Biochemist: The target is an iron chaperone from an unclassified Macrococcus, possibly just one domain of it. The site mixes polar side chains on strands with aromatic ones on loops. How does a 67-residue minibinder cover the greasy parts while keeping the polar groups satisfied?

Target sequence: MHKFDPFFDKLEDVNQLGKVQDLFEWVENTFPQLEREFKWNTPMYSDHGTFILGVSTAKAHISIAPENKTMERFKDKIEAAGYTQTAGLFKVKWKQEFDYNLLKEMIEYNIEDKKDVETFWRK

Starting binder: QILSDAEKRRLYRKKARRYEALSKYLDDDERELVKEAVKAFRKTSDIKEKENIVGEMEQIVSPYLNQ

The two are predicted to dock like this:
């Protein structure tokens, strides 16, 4: 049973489902230490019990949430990649490509910056 | 200072109500995330899970906490 099955059940478009699955596969292949979490209907990845990355979807896009500190650190690179953003997430439209180099930088930053964090969220 | 379980439940309920009220300042996508968090908060009796849900809500509404 996939932890993310309830999330996938809401995606009726085969291409959207495939795009989200490609993202998850890339994360897991690139960072095999990360563990899947499914919390509050939201797919998430954690490292030693601390939050690293969350993924949600809307009609027009995928939303990627790397925690607010990381959003602030990468604000200019996120804008340069062509993604709209809030304080807590950035949005990749279904026809936009994932900037995997940027994603890698964010996840690496979170893994290192949170290596001694023992709580789910940064304090 | 160590809070009892009852004090923690009261604190988290107050935070959840505050953060739900702040969700009016969010775009539709973040507001939907807060709505799902509120549903999960009401559904669970686990104090640790309540704490983590409130933490998610706080991350989302953080720009508006000092309004």
């Amino acid at each position: 049973m996939h932890k993310f099955d309830p999330f996938f059940d809401k995606l009726e478009d085969v291409n959207q489902l495939g795009k989200v699955q490609d993202l998850f596969e890339w994360v897991e292949n690139t960072f095999p230490q990360l563990e899947r979490e499914f919390k509050w209907n939201t797919p998430m990845y954690s490292d030693h019990g601390t939050f690293i990355l969350g993924v949600s979807t809307a009609k027009a896009h995928i939303s990627i949430a790397p925690e607010n500190k990381t959003m602030e650190r990468f604000k200019d690179k996120i804008e340069a990649a062509g993604y709209t953003q809030t304080a807590g997430l950035f949005k990749v439209k279904w026809k936009q490509e994932f900037d995997y180099n940027l994603l890698k930088e964010m996840i690496e930053y979170n893994i290192e910056d949170k290596k001694d964090v023992e709580t789910f969220w940064r304090k | 200072q160590i809070l009892s379980d009852a004090e923690k439940r009261r604190l988290y309920r107050k935070k959840a109500r505050r953060y739900e009220a702040l969700s009016k300042y969010l775009d539709d996508d973040e507001r939907e995330l807060v709505k799902e968090a509120v549903k999960a908060f009401r559904k669970t009796s686990d104090i640790k899970e309540k704490e983590n849900i409130v933490g998610e809500m706080e991350q989302i509404v953080s720009p508006y906490l000092n309004q």

Structural biologist: At the outset, the binder's Ala40, Asn52, Ile53, Glu56 and Gln59 gather around the target's Trp40 and Trp121, while its Asp27 and Asp29 form salt bridges with target Lys91. All structures and binding effects here are computed, and none has been checked by experiment. Each candidate is compared with the reference, the best design so far.

Biochemist: What does I53M do? The binder's Ile53, in helix 3, rests against target Trp40.

Structural biologist: It comes out behind in the prediction. Methionine still meets Trp40, so the contacts alone don't explain it; perhaps the stiffer isoleucine fits better.

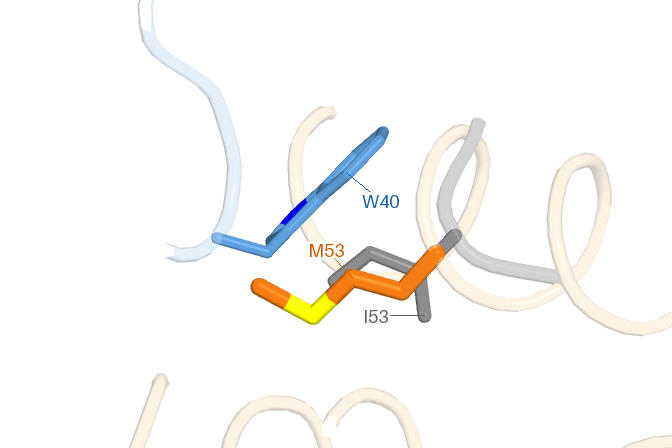
I53M beside target Trp40, with the old side chain gray, the new one orange and the target blue. The close-ups each come from a single predicted structure, whose polar contacts are dashed; a bond that most other predictions lack is treated as absent in the text.

Biochemist: And E49G? Glu49, in the same binder helix, only grazes target Trp40.

Structural biologist: Predicted affinity decreases sharply, and the binder has no reliable placement. Glycine's flexibility may weaken the helix, which could matter more than that light contact.

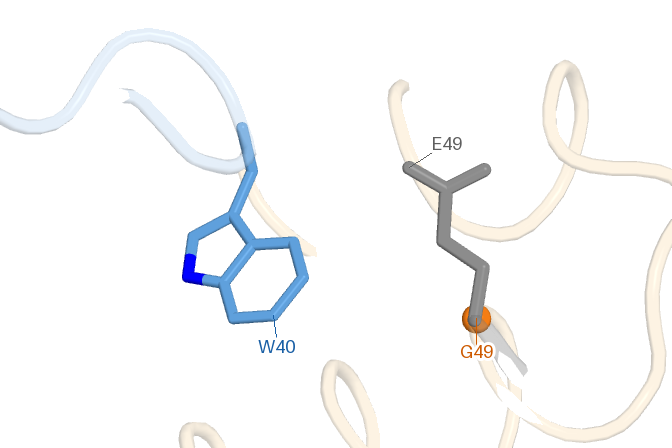
E49G with target Trp40.

Biochemist: In binder helix 2, Leu33 brushes target Ser56 and Leu89. What about L33T?

Structural biologist: That is predicted to be very damaging, again leaving the binding arrangement uncertain. Threonine is shorter, more polar and less suited to helices, so it may undermine local packing.

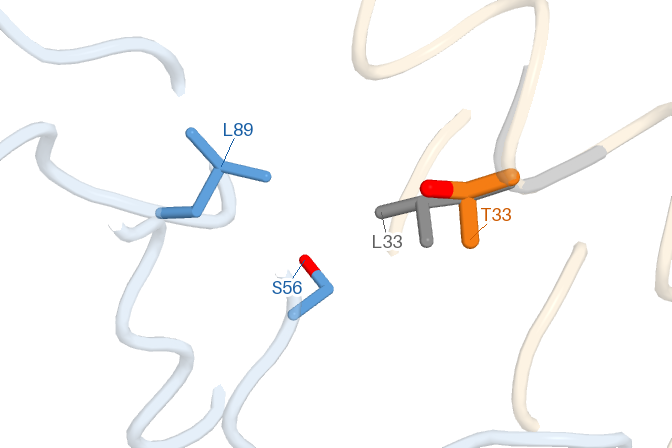
L33T laid onto the earlier design's pose, with target Ser56 and Leu89.

Biochemist: Then L33M, replacing that same lightly touching leucine?

Structural biologist: The modelled interface deteriorates, although methionine does lie against target Leu89. With threonine also behind, I infer that leucine's particular shape matters beyond its hydrophobicity.

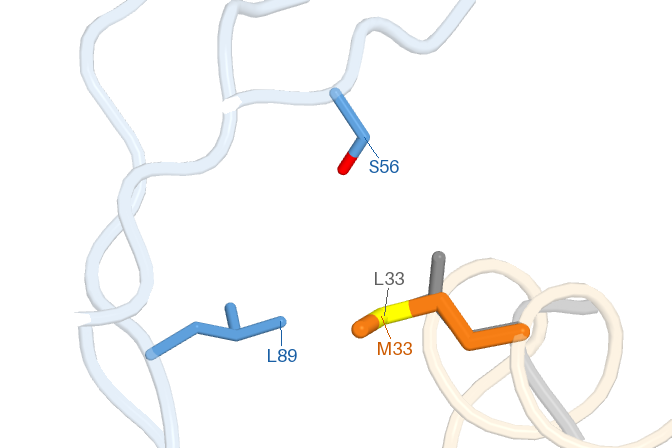
L33M with target Ser56 and Leu89.

Biochemist: Binder Asp29, also in helix 2, hydrogen-bonds to target His61 and pairs with Lys91. How does D29W fare?

Structural biologist: It comes out behind in the prediction. The binder sits differently, with the tryptophan against target Thr42, Met44, Phe51, Gly54, Val55 and Ala65. The indole is probably too bulky for the original spot, and the aspartate's polar contacts are forfeited.

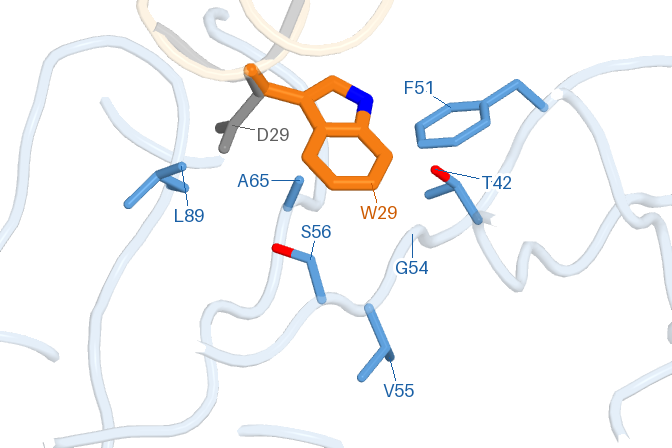
D29W with the old binder laid onto the new pose, showing target Thr42, Phe51, Gly54, Val55, Ser56, Ala65 and Leu89.

Biochemist: What about E56F? The binder's Glu56, in helix 3, lies against target Trp40 and Trp121.

Structural biologist: Predicted affinity increases greatly, and this becomes the reference. Phenylalanine keeps both tryptophans and also reaches target Met44. A nonpolar ring likely suits this patch better than a carboxylate, which is costly to strip of water. Elsewhere, binder Asp29 now touches target Ala58, and binder Glu36 meets target Asn41.

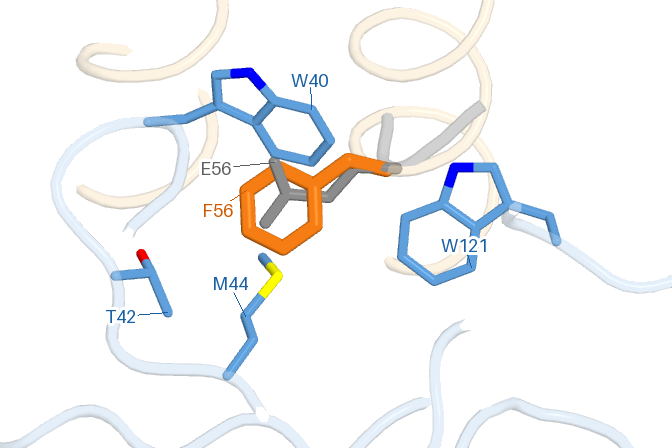
E56F with target Trp40, Thr42, Met44 and Trp121.

Biochemist: With Phe56 in place, what does A40I do? The binder's Ala40, in helix 2, contacts the target's Trp40.

Structural biologist: It is predicted to be damaging. Isoleucine still touches Trp40, while binder Glu36 trades its packing against target Asn41 for a hydrogen bond. The branched side chain may crowd a space that suits alanine.

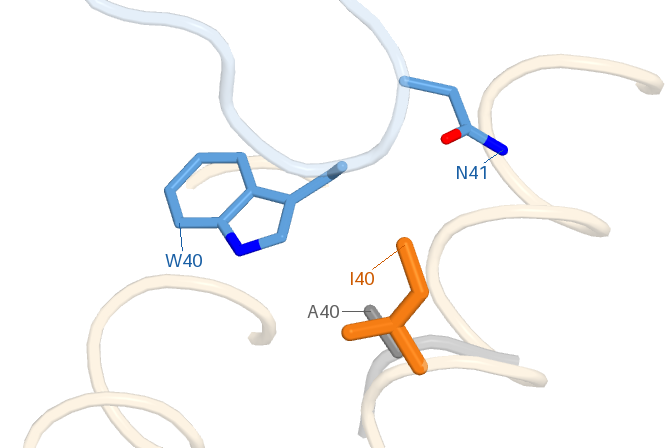
A40I with target Trp40 and Asn41.

Biochemist: And E36S, at the helix 2 glutamate that leans on target Asn41?

Structural biologist: Predicted affinity decreases. Serine makes only glancing contact with target Trp40 and Asn41, so it is probably too short to replace the glutamate.

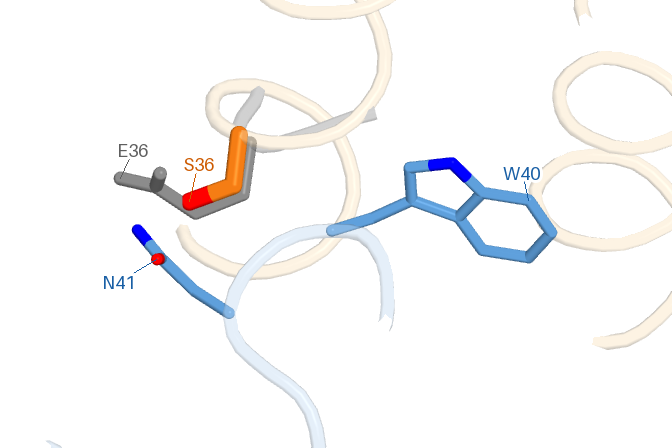
E36S with target Trp40 and Asn41.

Biochemist: Binder Gln59, in helix 3, touches target Trp121 and hydrogen-bonds with Asn68 through backbone groups on both partners. What happens with Q59Y?

Structural biologist: The modelled interface deteriorates badly. Tyrosine hydrogen-bonds to the backbone of target Glu67 and Asn68 and contacts Glu67, Gly88 and Trp121, but the binder shifts. Despite some added packing, binder Asp27, Asp29 and Glu30 lose their polar links to target Lys91, His61 and Thr86, respectively. Making room for the ring seems to pull that other patch apart.

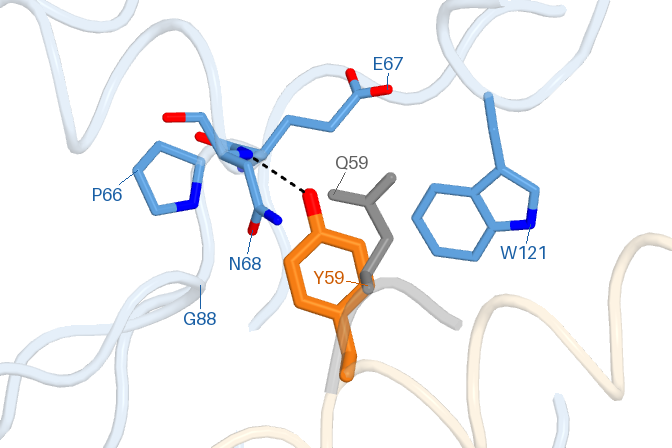
Q59Y with target Pro66, Glu67, Asn68, Gly88 and Trp121.

Biochemist: How about D29H? In the reference, binder Asp29 touches target Ala58 and hydrogen-bonds to His61.

Structural biologist: This candidate comes out ahead in the prediction and becomes the reference. Histidine hydrogen-bonds to target Ser56 and Ser63 and nestles against them and Thr57, Ala58 and His61. Binder Glu30 also gains contact with target Leu89. Smaller than indole, and able to donate and accept hydrogen bonds, imidazole plausibly fits this polar strand surface where tryptophan does not.

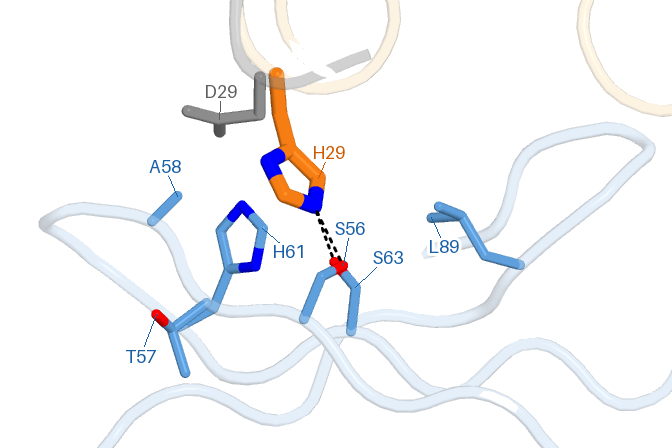
D29H with target Ser56, Thr57, Ala58, His61, Ser63 and Leu89.

Biochemist: The binder now carries Phe56 and His29. Its Ile60, in helix 3, has no consistent target contact. What does I60Y do?

Structural biologist: It is predicted to be advantageous, so the reference takes it on. Tyrosine reaches the target's loop at Gly88 and Leu89, probably covering surface that isoleucine cannot. Binder Gln59 gains contact with target Glu67, while binder His29 loses its packing against target Ser63, though not the hydrogen bond.

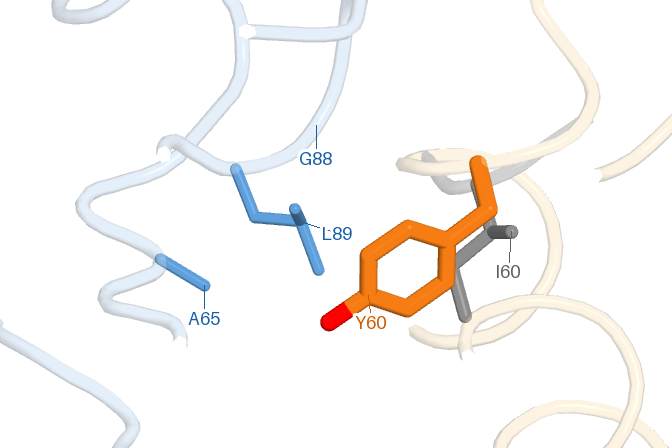
I60Y with target Ala65, Gly88 and Leu89.

Biochemist: And S62K? In this reference, binder Ser62 of helix 3 just skims target Asn68 and Ala87.

Structural biologist: Predicted affinity is essentially unchanged, so the reference stands. Lysine rests on Asn68, and binder Glu49 gains a hydrogen bond to target Trp40, with no evident net benefit. The position may be too peripheral to matter much.

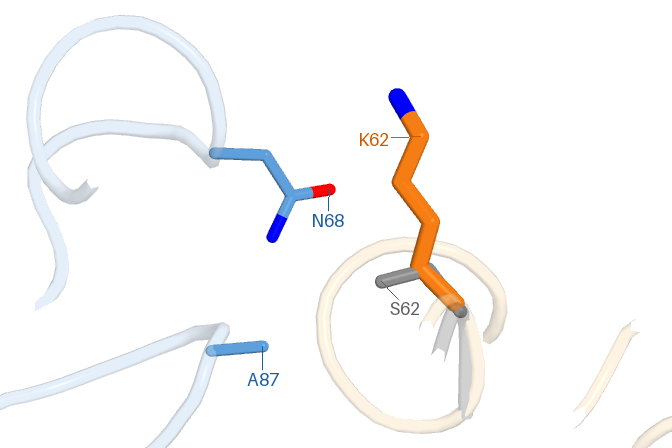
S62K with target Asn68 and Ala87.

Biochemist: What about E36Q, where the binder's glutamate sits against target Asn41?

Structural biologist: It is predicted to be tolerated, without displacing the reference. Glutamine keeps that contact, and the bond from binder Glu49 to target Trp40 appears here too. Alongside the serine result, this suggests length matters more than charge.

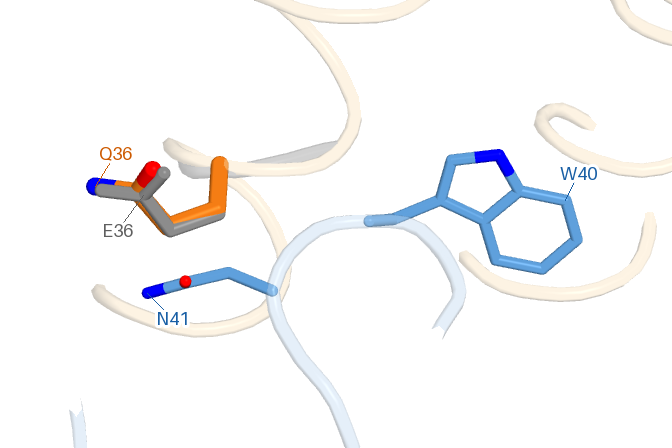
E36Q with target Trp40 and Asn41.

Biochemist: And S62T, at the binder serine on the fringe of target Asn68 and Ala87?

Structural biologist: It comes out level in the prediction, and serine stays. Threonine hydrogen-bonds to Asn68, but an exposed bond may do little more than replace one with water.

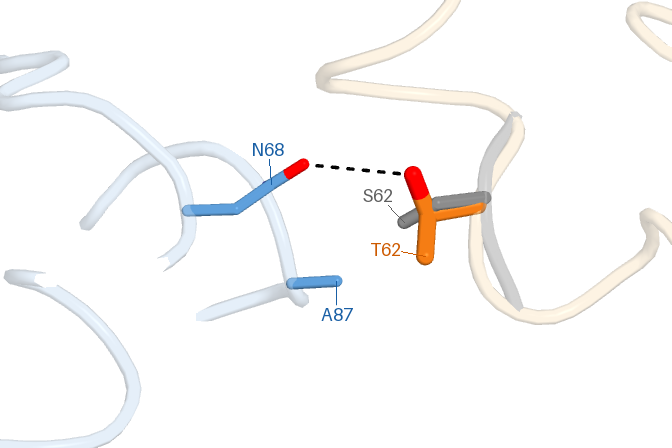
S62T with target Asn68 and Ala87.

Biochemist: Binder Glu51, in helix 3, has no lasting contact with the target. How does E51H fare?

Structural biologist: The modelled interface neither improves nor deteriorates appreciably. Histidine finds no regular partner either, presumably facing solvent, though binder Glu49 again bonds to target Trp40.

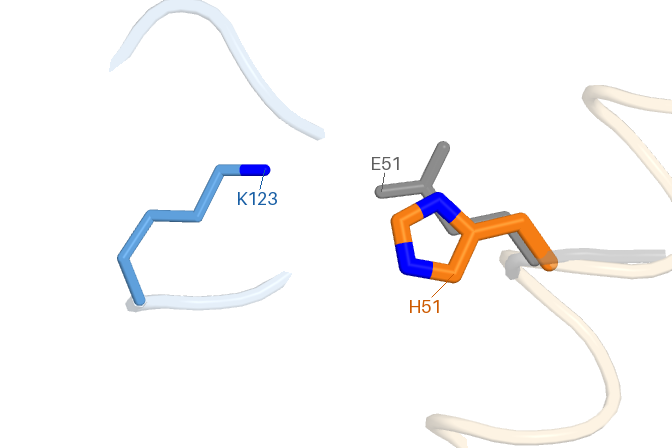
E51H with target Lys123.

Biochemist: Does reversing the charge of that unengaged glutamate, E51K, matter?

Structural biologist: Predicted affinity stays about the same, and the reference keeps glutamate. Lysine also stays clear of the target, and the same Glu49 bond appears. Charge here seems unimportant.

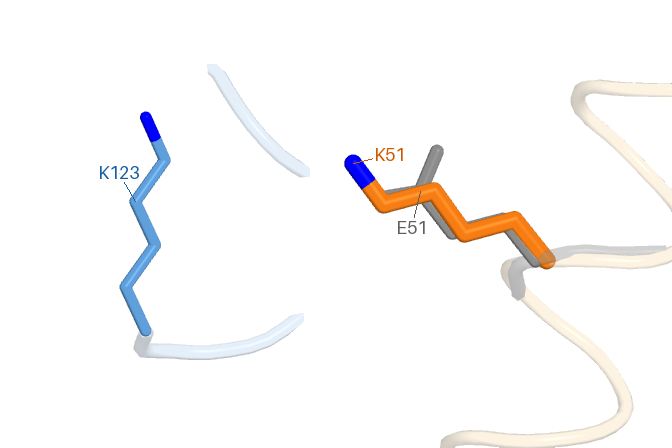
E51K with target Lys123.

Biochemist: What about Y60V? The binder's Tyr60 covers target Gly88 and Leu89.

Structural biologist: It comes out behind in the prediction. Valine has no sustained target contact, and binder Gln59 loses touch with target Glu67. Like isoleucine, valine appears too short to reach the loop.

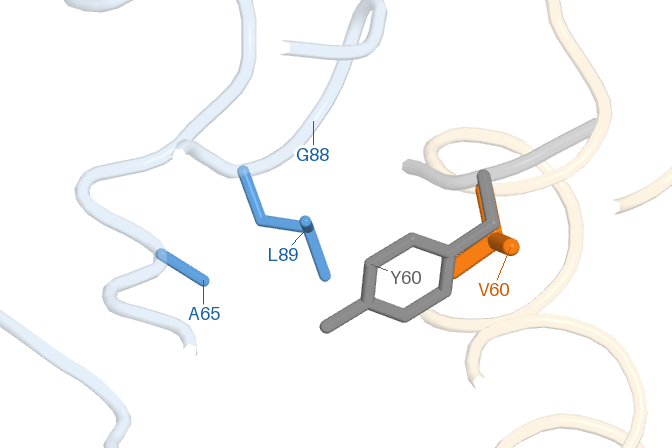
Y60V with target Ala65, Gly88 and Leu89.

Biochemist: Which design is best overall?

Structural biologist: The one carrying D29H+E56F+I60Y. It comes out far ahead of the start in the prediction, with a confidently modelled interface.

Final binder: QILSDAEKRRLYRKKARRYEALSKYLDDHERELVKEAVKAFRKTSDIKEKENIVGFMEQYVSPYLNQ

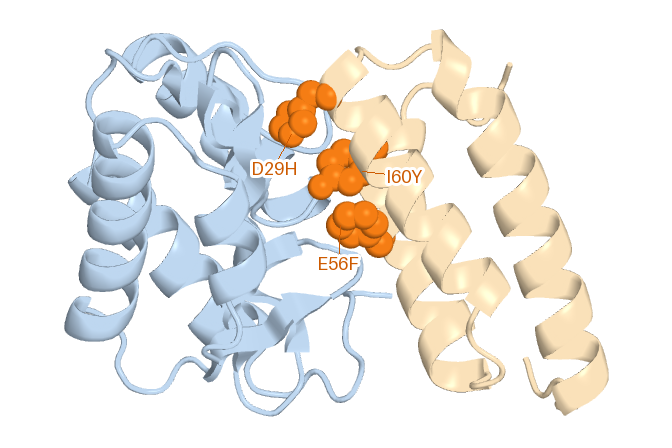
The whole final complex, with the target pale blue, the binder pale orange and the side chains that differ from the start as orange spheres.

Biochemist: So what does this target want from a binder?

Structural biologist: The predictions favor a nonpolar ring at binder position 56, against target Trp40, Met44 and Trp121; a modest, hydrogen-bonding ring at 29, by target Ser56 and Ser63; and a long aromatic side chain at 60, over target Gly88 and Leu89. They favor keeping the binder's small Ala40 and branched Ile53 beside target Trp40, along with Leu33, Gln59 and a glutamate or glutamine at 36. The modelled interface also retains binder Asp27 with target Lys91, Glu30 with Thr86, and Asn52 with Trp121.

Binder positions 51 and 62 accept the substitutions tried. The predictions argue against glycine at 49 in the helix, short side chains at 36 or 60, extra bulk at 40, and tryptophan at 29 or tyrosine at 59, whose new contacts come with a displaced binder.